Substitutions in a minibinder against the flagellar secretion chaperone FliS

The target was the flagellar secretion chaperone FliS: MYQTGIHQALNQYRDAGARAEASDANPHRLIQMLFEGALERIAVARGAMQQGDKAVKGERISRAIDIVEGLRAHLDMEKGGDVAANLESLYEYMARRLMEANLRDDVAALDEVANLLREVKAGWDAIPEQLAAEAGRG

The starting binder was: SMEEILERIERMMKSGAPDAAIHAAFVILFLPAGEVEKARETVRSLKERVDRGEVSPEQFREFREVVREIVRELGLSEEVFRELFRGVD

In silico complex, binder last:
């Protein structure tokens, strides 16, 4: 029976995943960059909306929606319990409000989502990097 | 090193390839968490944007180079890298 290259690659991935948990990888900064990226796109969309630049506005809002949906997809619902469920609902709401803001050129809706993102980001920024890295200290 | 990869992603985010940077960041989040299917979906999603003309082929090549570095930094084989891009290269 042949084991295909796909199965071999997936087995190697599972083995490497255990080692990666002990690596220098630090998801804390990655998530900070994603929050910053979404906020920047909303800010540019806001200015474009006020200038009537529908192409730039639509593009930036779409990219912000992609980021928010990716953050939602990253949530670990089984380990996070009620906190993860609340964040999922919040990210879903943000994506919906961004779509509505784009459809109606609603600057206030953009500002609402930006404020919500800043609140979530502030909570994320307050987590010490030491806690994210402490797995290697035993 | 992962720090150099993060710096590259940050430069891409601020300059000419923000969509590629965002997708690379999600690959870094999904692969170490063992979420292989989400990492594959991330790759496929960017390719669909290339097919629609929203992302250039050159930006996709830069993304591919970054993902190769991520796979190497995580100690994963070339076969894992090929699996992430199967059907989109």
């Amino acid at each position: 029976m042949y084991q295909t290259g796909i199965h071999q690659a997936l087995n190697q991935y599972r083995d490497a995943g255990a080692r990666a948990e002990a690596s220098d990888a630090n998801p804390h900064r990655l998530i900070q960059m994603l929050f910053e990226g979404a906020l920047e796109r909303i800010a540019v969309a806001r200015g474009a909306m006020q200038q009537g630049d529908k192409a730039v506005k639509g593009e930036r809002i779409s990219r912000a929606i992609d980021i928010v949906e990716g953050l939602r997809a990253h949530l670990d619902m089984e380990k996070g319990g009620d906190v993860a469920a609340n964040l999922e609902s919040l990210y879903e709401y943000m994506a919906r409000r961004l779509m509505e803001a784009n459809l109606r050129d609603d600057v206030a809706a953009l500002d609402e989502v930006a404020n919500l993102l800043r609140e979530v980001k502030a909570g994320w920024d307050a987590i010490p990097e030491q806690l994210a890295a402490e797995a290697g200290r035993g | 090193s992962m720090e150099e990869i993060l710096e590259r992603i940050e430069r891409m985010m601020k300059s000419g390839a923000p969509d590629a940077a965002i997708h690379a960041a999600f690959v870094i989040l999904f692969l170490p968490a063992g979420e292989v299917e989400k990492a594959r979906e991330t790759v496929r999603s960017l390719k669909e944007r290339v097919d629609r003309g929203e992302v250039s082929p050159e930006q996709f090549r830069e993304f591919r180079e970054v993902v190769r570095e991520i796979v190497r930094e995580l100690g994963l084989s070339e076969e894992v890298f090929r699996e992430l891009f199967r059907g989109v290269d």

All structures and changes in binding described here were computed, and none was checked by experiment.

The first variant made the substitution E35F in a binder loop, where E35 formed a backbone hydrogen bond with target Y13. It was predicted to engage FliS less strongly than the starting design, which remained the current lead. The variant could not be placed reliably on the target, so its contacts were unknown. A backbone bond needs no particular side chain, but an aromatic ring may have suited the loop poorly.

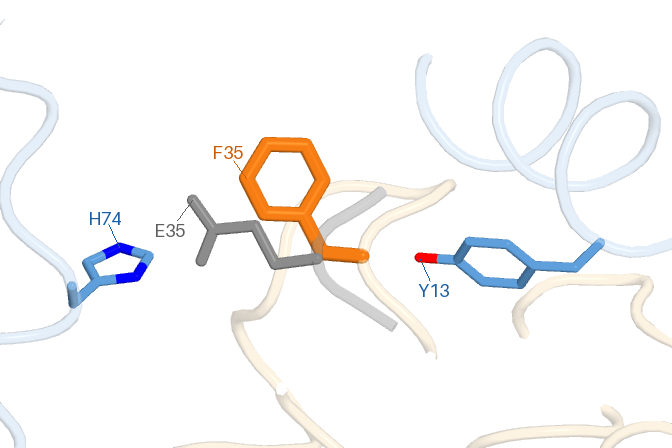
E35F overlaid on the lead's pose near target Y13 and H74, with the old side chain gray, the new one orange and target residues blue. Dashes in these pictures mark polar contacts in a single prediction; a bond that most other predictions lack is treated as absent in the text.

Next came A25V with G34M. Binder A25, in helix 2, rested against target L30 and L34, while the loop residue G34 made a backbone hydrogen bond to target Y13. With these substitutions, recognition of the target was expected to deteriorate. No dependable binding geometry emerged. Branched valine may have crowded a snug site, or the loop may have needed glycine's flexibility.

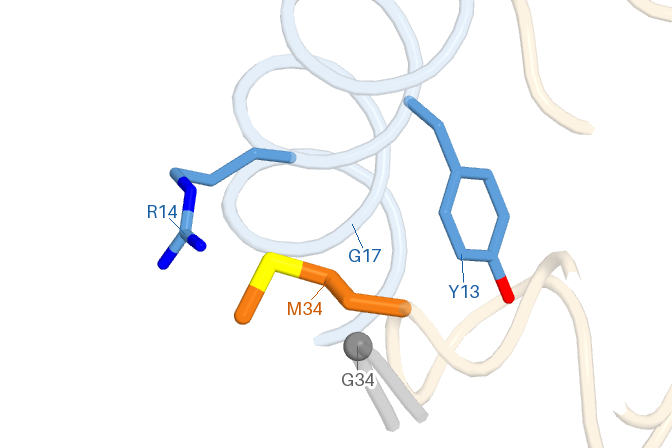
G34M with target Y13, R14 and G17.

F30K replaced a helix 2 phenylalanine that lay against target A73 and H74. The modelled complex seemed more loosely bound than the current lead's. Its arrangement was uncertain, but lysine offers no flat nonpolar face, and partly burying its charge would probably have been costly.

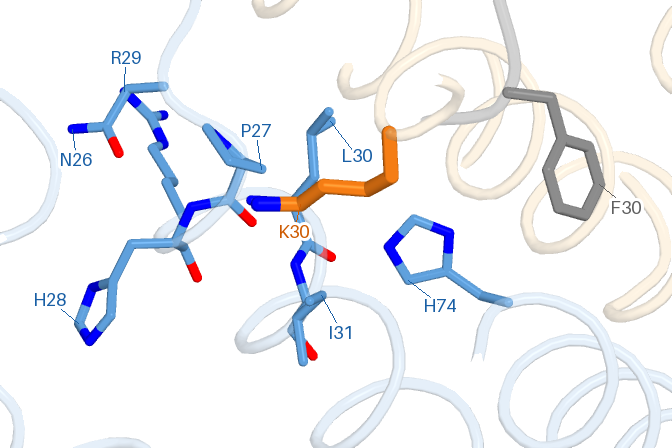
F30K overlaid on the lead's pose, with target N26 through I31 and H74.

D19H, G34W and L74I were tried together. Binder D19, in helix 2, formed a salt bridge with target R63 while sitting near the like-charged E59. Binder G34 had its backbone bond to target Y13, and L74, in helix 4, only grazed target A16 and A20. Carrying these substitutions, the binder was predicted to bind worse than the current lead. Without a trustworthy structure, the lost negative charge and the bulkier loop were equally plausible causes.

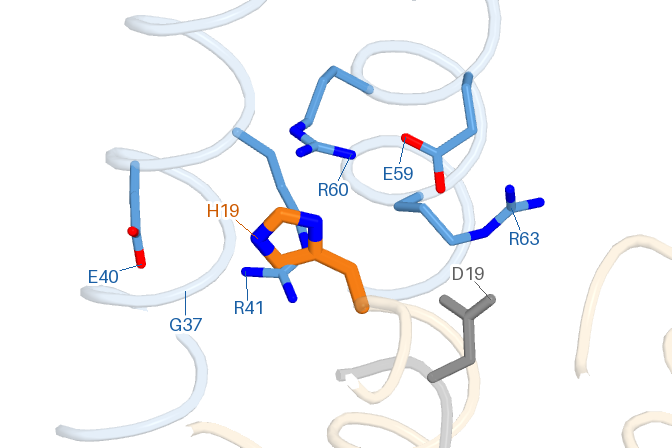
D19H overlaid on the lead's pose, with target residues including R41, E59, R60 and R63.

I9W enlarged a helix 1 residue that had only brushed target M33. This variant was predicted to engage FliS about as strongly as the current lead did, and was not kept. The tryptophan reached target L30, M33 and L34. Binder I22 and F26 also gained contacts with target R63 and L71, respectively, while binder E35 lost its bond to target Y13. The gains and the loss may have offset each other, since more contact need not mean a better design.

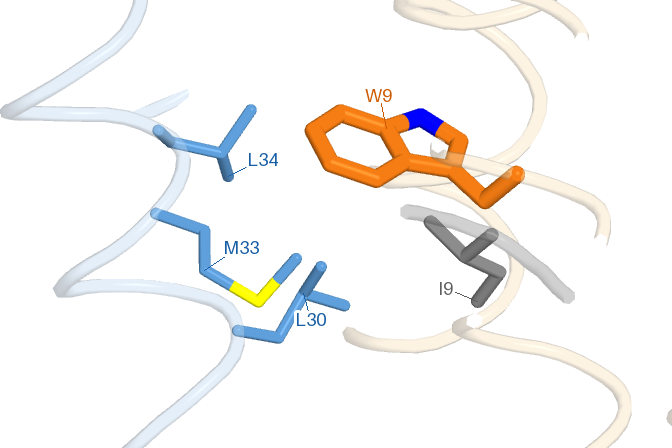
I9W with target L30, M33 and L34.

Another variant combined I28T, E83D and R86A. Binder I28, in helix 2, leaned on target L30, whereas E83 in helix 5 and the loop residue R86 scarcely reached target I6. Recognition of FliS was expected to weaken. The new contacts could not be established. Setting a small, polar threonine against leucine was a likely cost, although it was not tested alone.

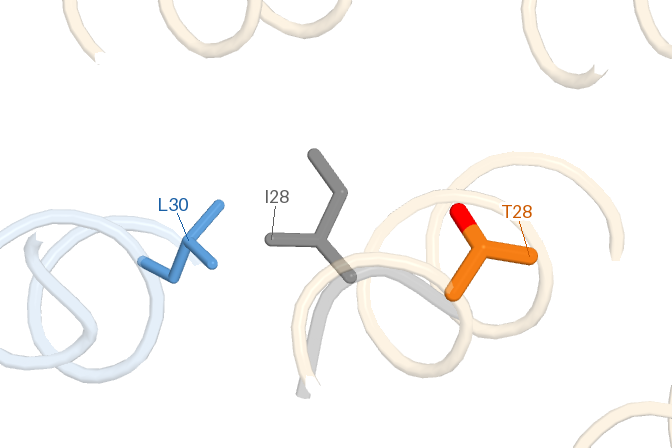
I28T overlaid on the lead's pose beside target L30.

L6K, A25F and E79I followed. Binder L6 in helix 1 touched target L30, A25 in helix 2 touched target L30 and L34, and E79 in helix 5 touched target A9. With all three substitutions, the complex seemed less tightly bound in the prediction, and the binder's position was unresolved. A charge beside target L30, or a large ring in a space sized for alanine, could have disturbed this nonpolar patch.

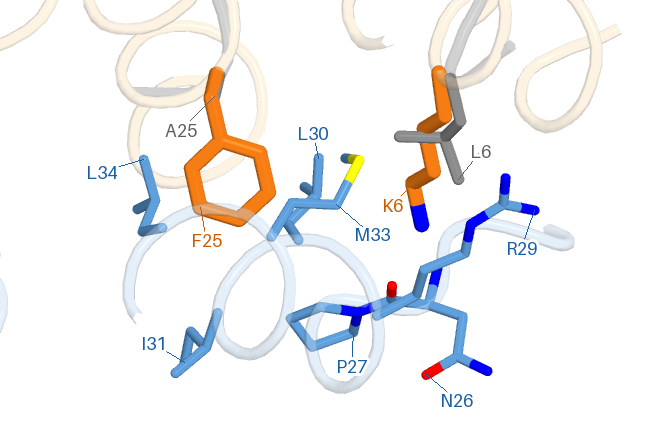
L6K and A25F overlaid on the lead's pose, with target residues including R29, L30, M33 and L34.

F30K was then paired with R49M. Binder F30 contacted target A73 and H74, and R49, in helix 3, formed a salt bridge with target D66 close to the target's like-charged R63. Carrying both, the binder was computed to bind worse than the current lead. No reliable complex was obtained. Removing the possible repulsion, and the salt bridge with it, apparently did not make up for lysine at position 30.

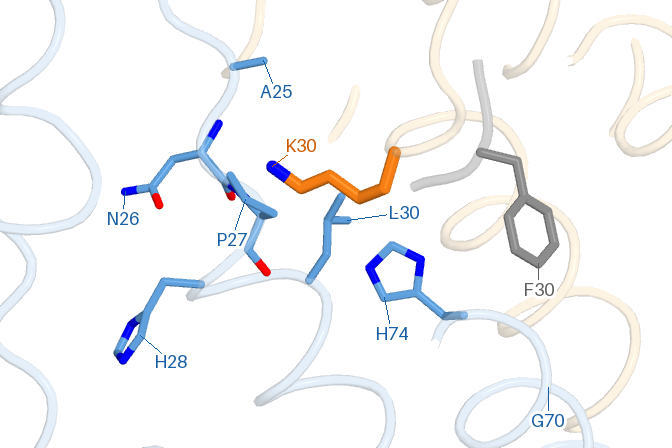
F30K overlaid on the lead's pose, with target residues including P27, L30, G70 and H74.

The next variant carried I22Y, F26M and R86F. In binder helix 2, I22 met target R41 and I67, and F26 nestled against target L34, I67 and G70. Binder R86 just skimmed target I6. The variant was predicted to engage the target less strongly than the current lead did. Its placement was doubtful. Glycine leaves room on a helix surface for a flat ring, so methionine may have fitted less well over target G70, though the larger tyrosine could also have interfered.

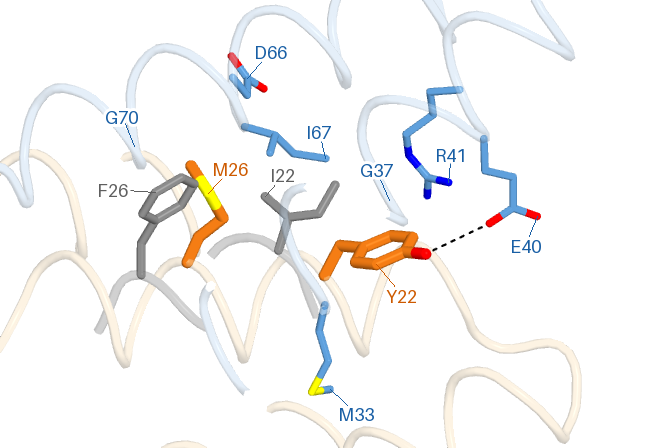
F26M and I22Y with target residues including G37, R41, I67 and G70.

L6Y changed only the helix 1 leucine that touched target L30. With this substitution, recognition of FliS was expected to improve greatly, and the variant became the current lead. Y6 kept the contact with target L30, extended to N26 and R29, and hydrogen-bonded to the backbone of N26. Elsewhere, binder F30 and E35 gained contact with target M77, while binder L31, G34 and E35 lost their backbone bonds to target Y13. Tyrosine probably suited this site because its ring could cover nonpolar surface while its hydroxyl reached the backbone of the adjoining target loop.

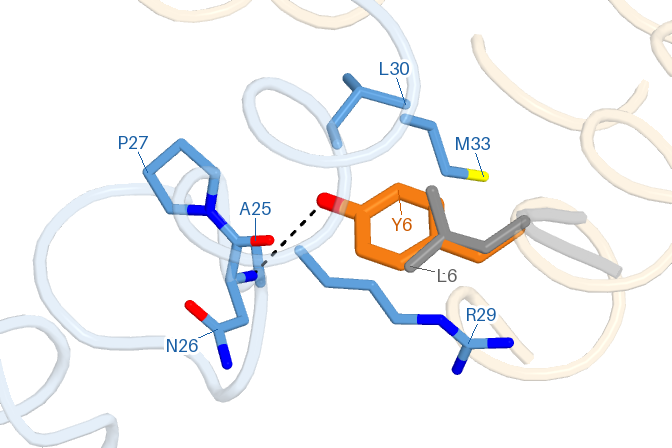
L6Y with target A25, N26, P27, R29, L30 and M33.

P32A and E35K were made on that design. Binder P32, in helix 2, lay against target A20, and the loop residue E35 against target M77. The modelled complex seemed more tightly bound, and both substitutions were carried forward. K35 hydrogen-bonded to the backbone of target A73 and L75, whereas A32 only grazed target A25. Binder E3 gained a salt bridge with target R29, and binder F30 and A33 lost contact with target M77. Lysine may have suited the carbonyl oxygens exposed at the end of a target helix, and removing proline may have steadied binder helix 2, but the effects were not separated.

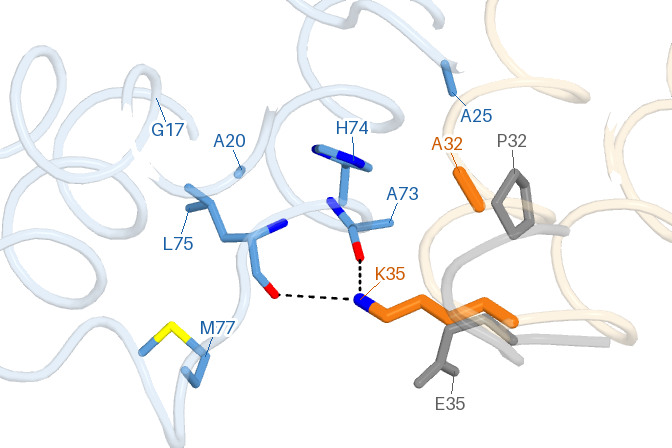
E35K and P32A with target residues including A20, A25, A73, L75 and M77.

I9E and L74E put glutamates in helices 1 and 4. Binder I9 by then rested on target M33, and L74 lightly brushed target A25. Carrying the pair, the binder was predicted to bind far worse than the current lead. Its contacts could not be assigned. A charge would have been a poor partner for methionine, and either substitution might also have disrupted the binder's own hydrophobic packing.

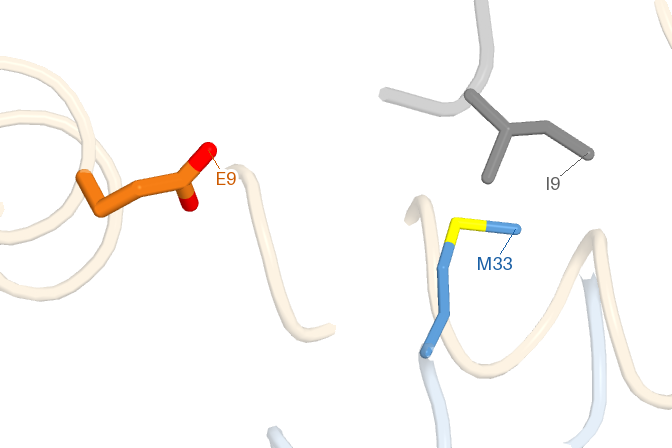
I9E overlaid on the lead's pose beside target M33.

Y6L, F26V and F30M each replaced an aromatic residue. Binder Y6 touched target N26, R29 and L30 and bonded to the N26 backbone. Binder F26 touched target L34, I67, G70 and L71, and F30 touched target A73 and H74. This variant was computed to engage FliS far less strongly than the current lead did, with no well-defined arrangement. Reversing the favorable L6Y probably contributed, and losing the helix 2 rings may have added to the cost.

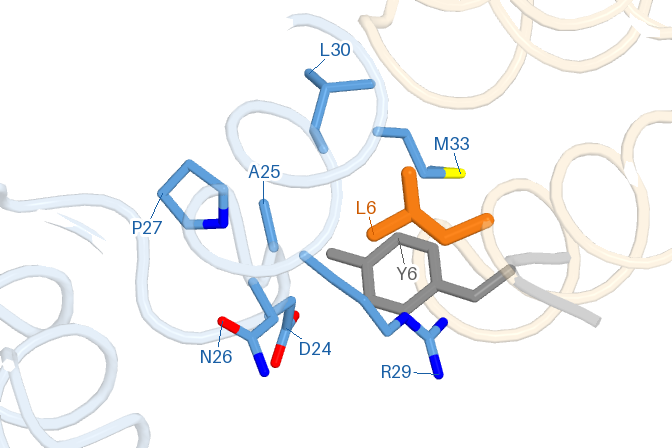
Y6L with target residues including N26, P27, R29 and L30.

E10Q, I28V and L29Y came next. Binder E10, in helix 1, formed a salt bridge with target R29 and touched M33. In binder helix 2, I28 met target L30, and L29 sat among target P27, L30, I31 and H74. Recognition of the target was expected to deteriorate sharply. The structure was too uncertain to show why. Glutamine removed a charge, valine shortened a nonpolar side chain, and tyrosine may have been too large for the leucine's site.

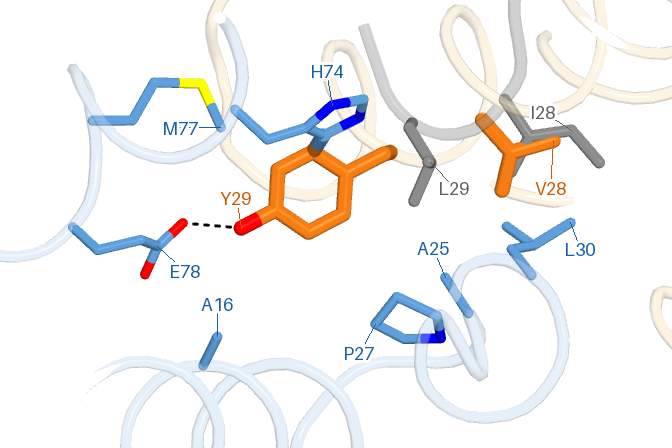
L29Y and I28V with target residues including P27, L30, H74 and M77.

Another variant joined E3R, D19E and L29M. Binder E3, in helix 1, paired with target R29, and D19 paired with target R41 near the like-charged E59. Binder L29 occupied its site among target P27, L30, I31 and H74. The predicted complex seemed much more loosely bound than the current lead's, and its geometry was unclear. Arginine at position 3 could have turned attraction into repulsion, although the two milder substitutions could not be ruled out.

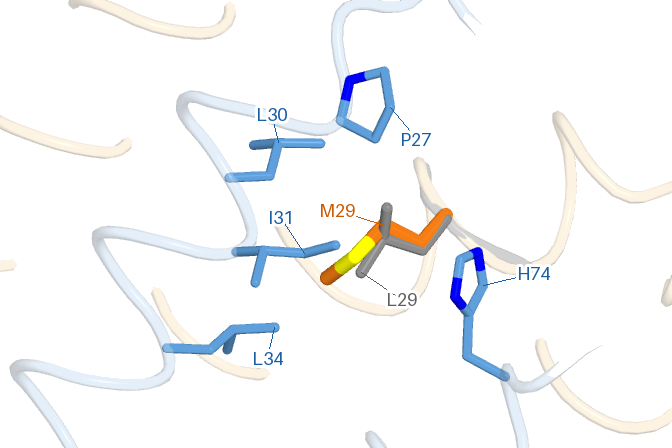
L29M overlaid on the lead's pose, with target P27, L30, I31, L34 and H74.

I22A, A33Q and R49L were then combined. In binder helix 2, I22 touched target L34 and I67, while A33 had no consistent target partner. Binder R49, in helix 3, formed a salt bridge with target E59 but lay against the target's like-charged R63. Carrying these substitutions, the binder was predicted to bind far better, and it became the current lead.

A22 still touched target I67. Q33 lay against target H74 and hydrogen-bonded to both its side chain and its backbone, and L49 retained contact with target R63. Binder P18 gained a backbone hydrogen bond to target R41, and binder D19 and E54 gained salt bridges with target R60 and R63, respectively. Alanine may have allowed a closer approach, glutamine may have anchored the end of helix 2, and leucine may have relieved repulsion, but none could be credited individually.

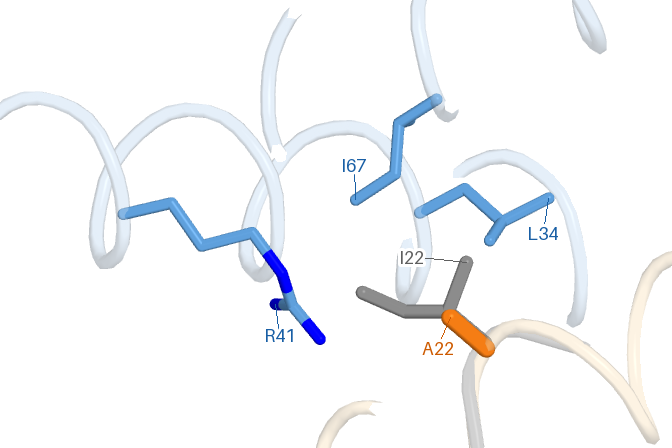
I22A with target L34, R41 and I67, the earlier binder overlaid on the variant's pose.

L29A, L49E and E79K were made on this lead. Binder L29 contacted target P27, L30, I31 and H74, L49 rested on target R63, and E79 made only glancing contact with target G5 and A9. The variant was predicted to engage FliS much less strongly than the current lead did. It could not be positioned with confidence. Alanine probably left the site at position 29 underfilled, and any attraction between E49 and target R63 was apparently not enough to compensate.

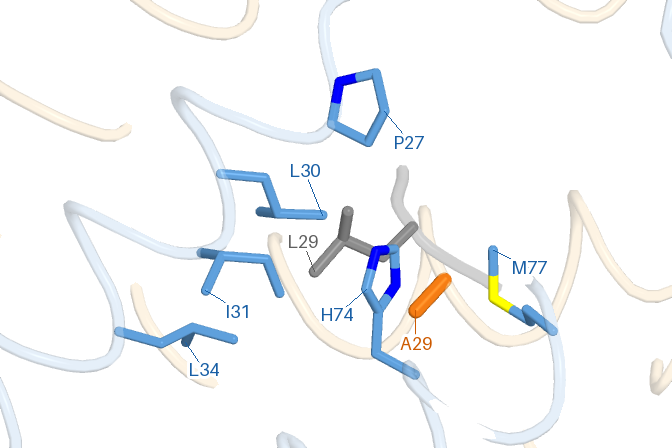
L29A with target P27, L30, I31, L34, H74 and M77.

F30M, on its own, replaced the helix 2 ring that lay against target A73 and H74. Recognition of the target was expected to deteriorate greatly relative to the current lead. M30 only grazed target Y13 and G70, and the binder shifted. Binder F26 left target G70 and L71 and picked up D66, while binder D19 no longer rested against target R63. Binder I9 and P18 gained contacts with target M33 and E40, respectively. Together with F30K, this suggested that a flexible chain, charged or not, could not stand in for the rigid ring that helped seat helix 2.

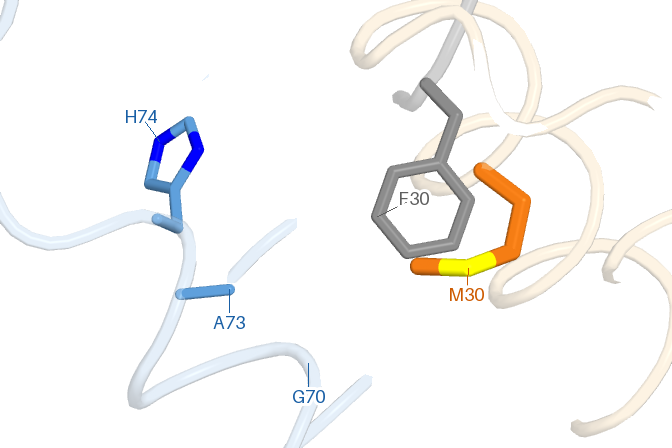
F30M with target G70, A73 and H74.

The best design overall carried L6Y, I22A, P32A, A33Q, E35K and R49L, and was predicted to bind far better than the start, with a confidently modelled interface. Its sequence was: SMEEIYERIERMMKSGAPDAAAHAAFVILFLAQGKVEKARETVRSLKELVDRGEVSPEQFREFREVVREIVRELGLSEEVFRELFRGVD

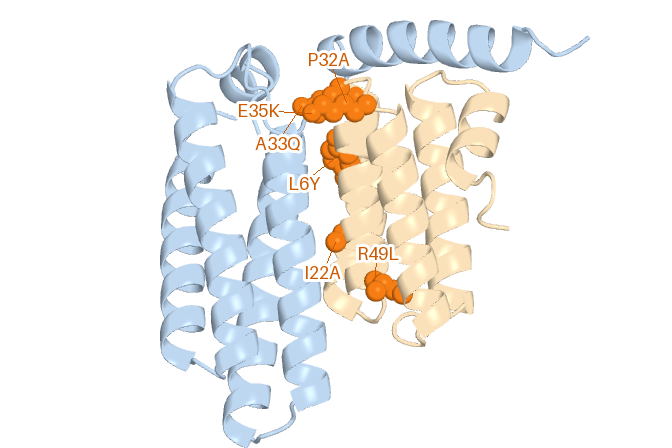
The whole final complex, with the target pale blue, the binder pale orange and the side chains that differ from the start as orange spheres.

The predictions favored a binder whose helix 2 presented a closely fitted nonpolar face to FliS. Binder F26 lay over target L34, I67, G70 and L71, L29 sat among target P27, L30, I31 and H74, and F30 met target A73 and H74, with binder A22, A25 and I28 alongside. The clearest preferences, from single substitutions, were for phenylalanine at position 30 and for tyrosine at position 6, where it covered target L30 and bonded to the N26 backbone.

Around that face, the favored design had matched polar partners: binder E3 and E10 for target R29, D19 for target R41 and R60, E54 for target R63, Q33 for target H74, and K35 for the backbone of target A73. It also placed an uncharged L49 beside target R63. Support for these choices came from modelled contacts and grouped substitutions, so it was less direct.

The predictions argued against replacing the F30 ring with a flexible chain or putting phenylalanine at binder position 35, and showed no benefit from tryptophan at position 9. More tentatively, they disfavored charges at positions 6 and 9, larger residues at A25 or G34, and replacing F26, I28 or L29.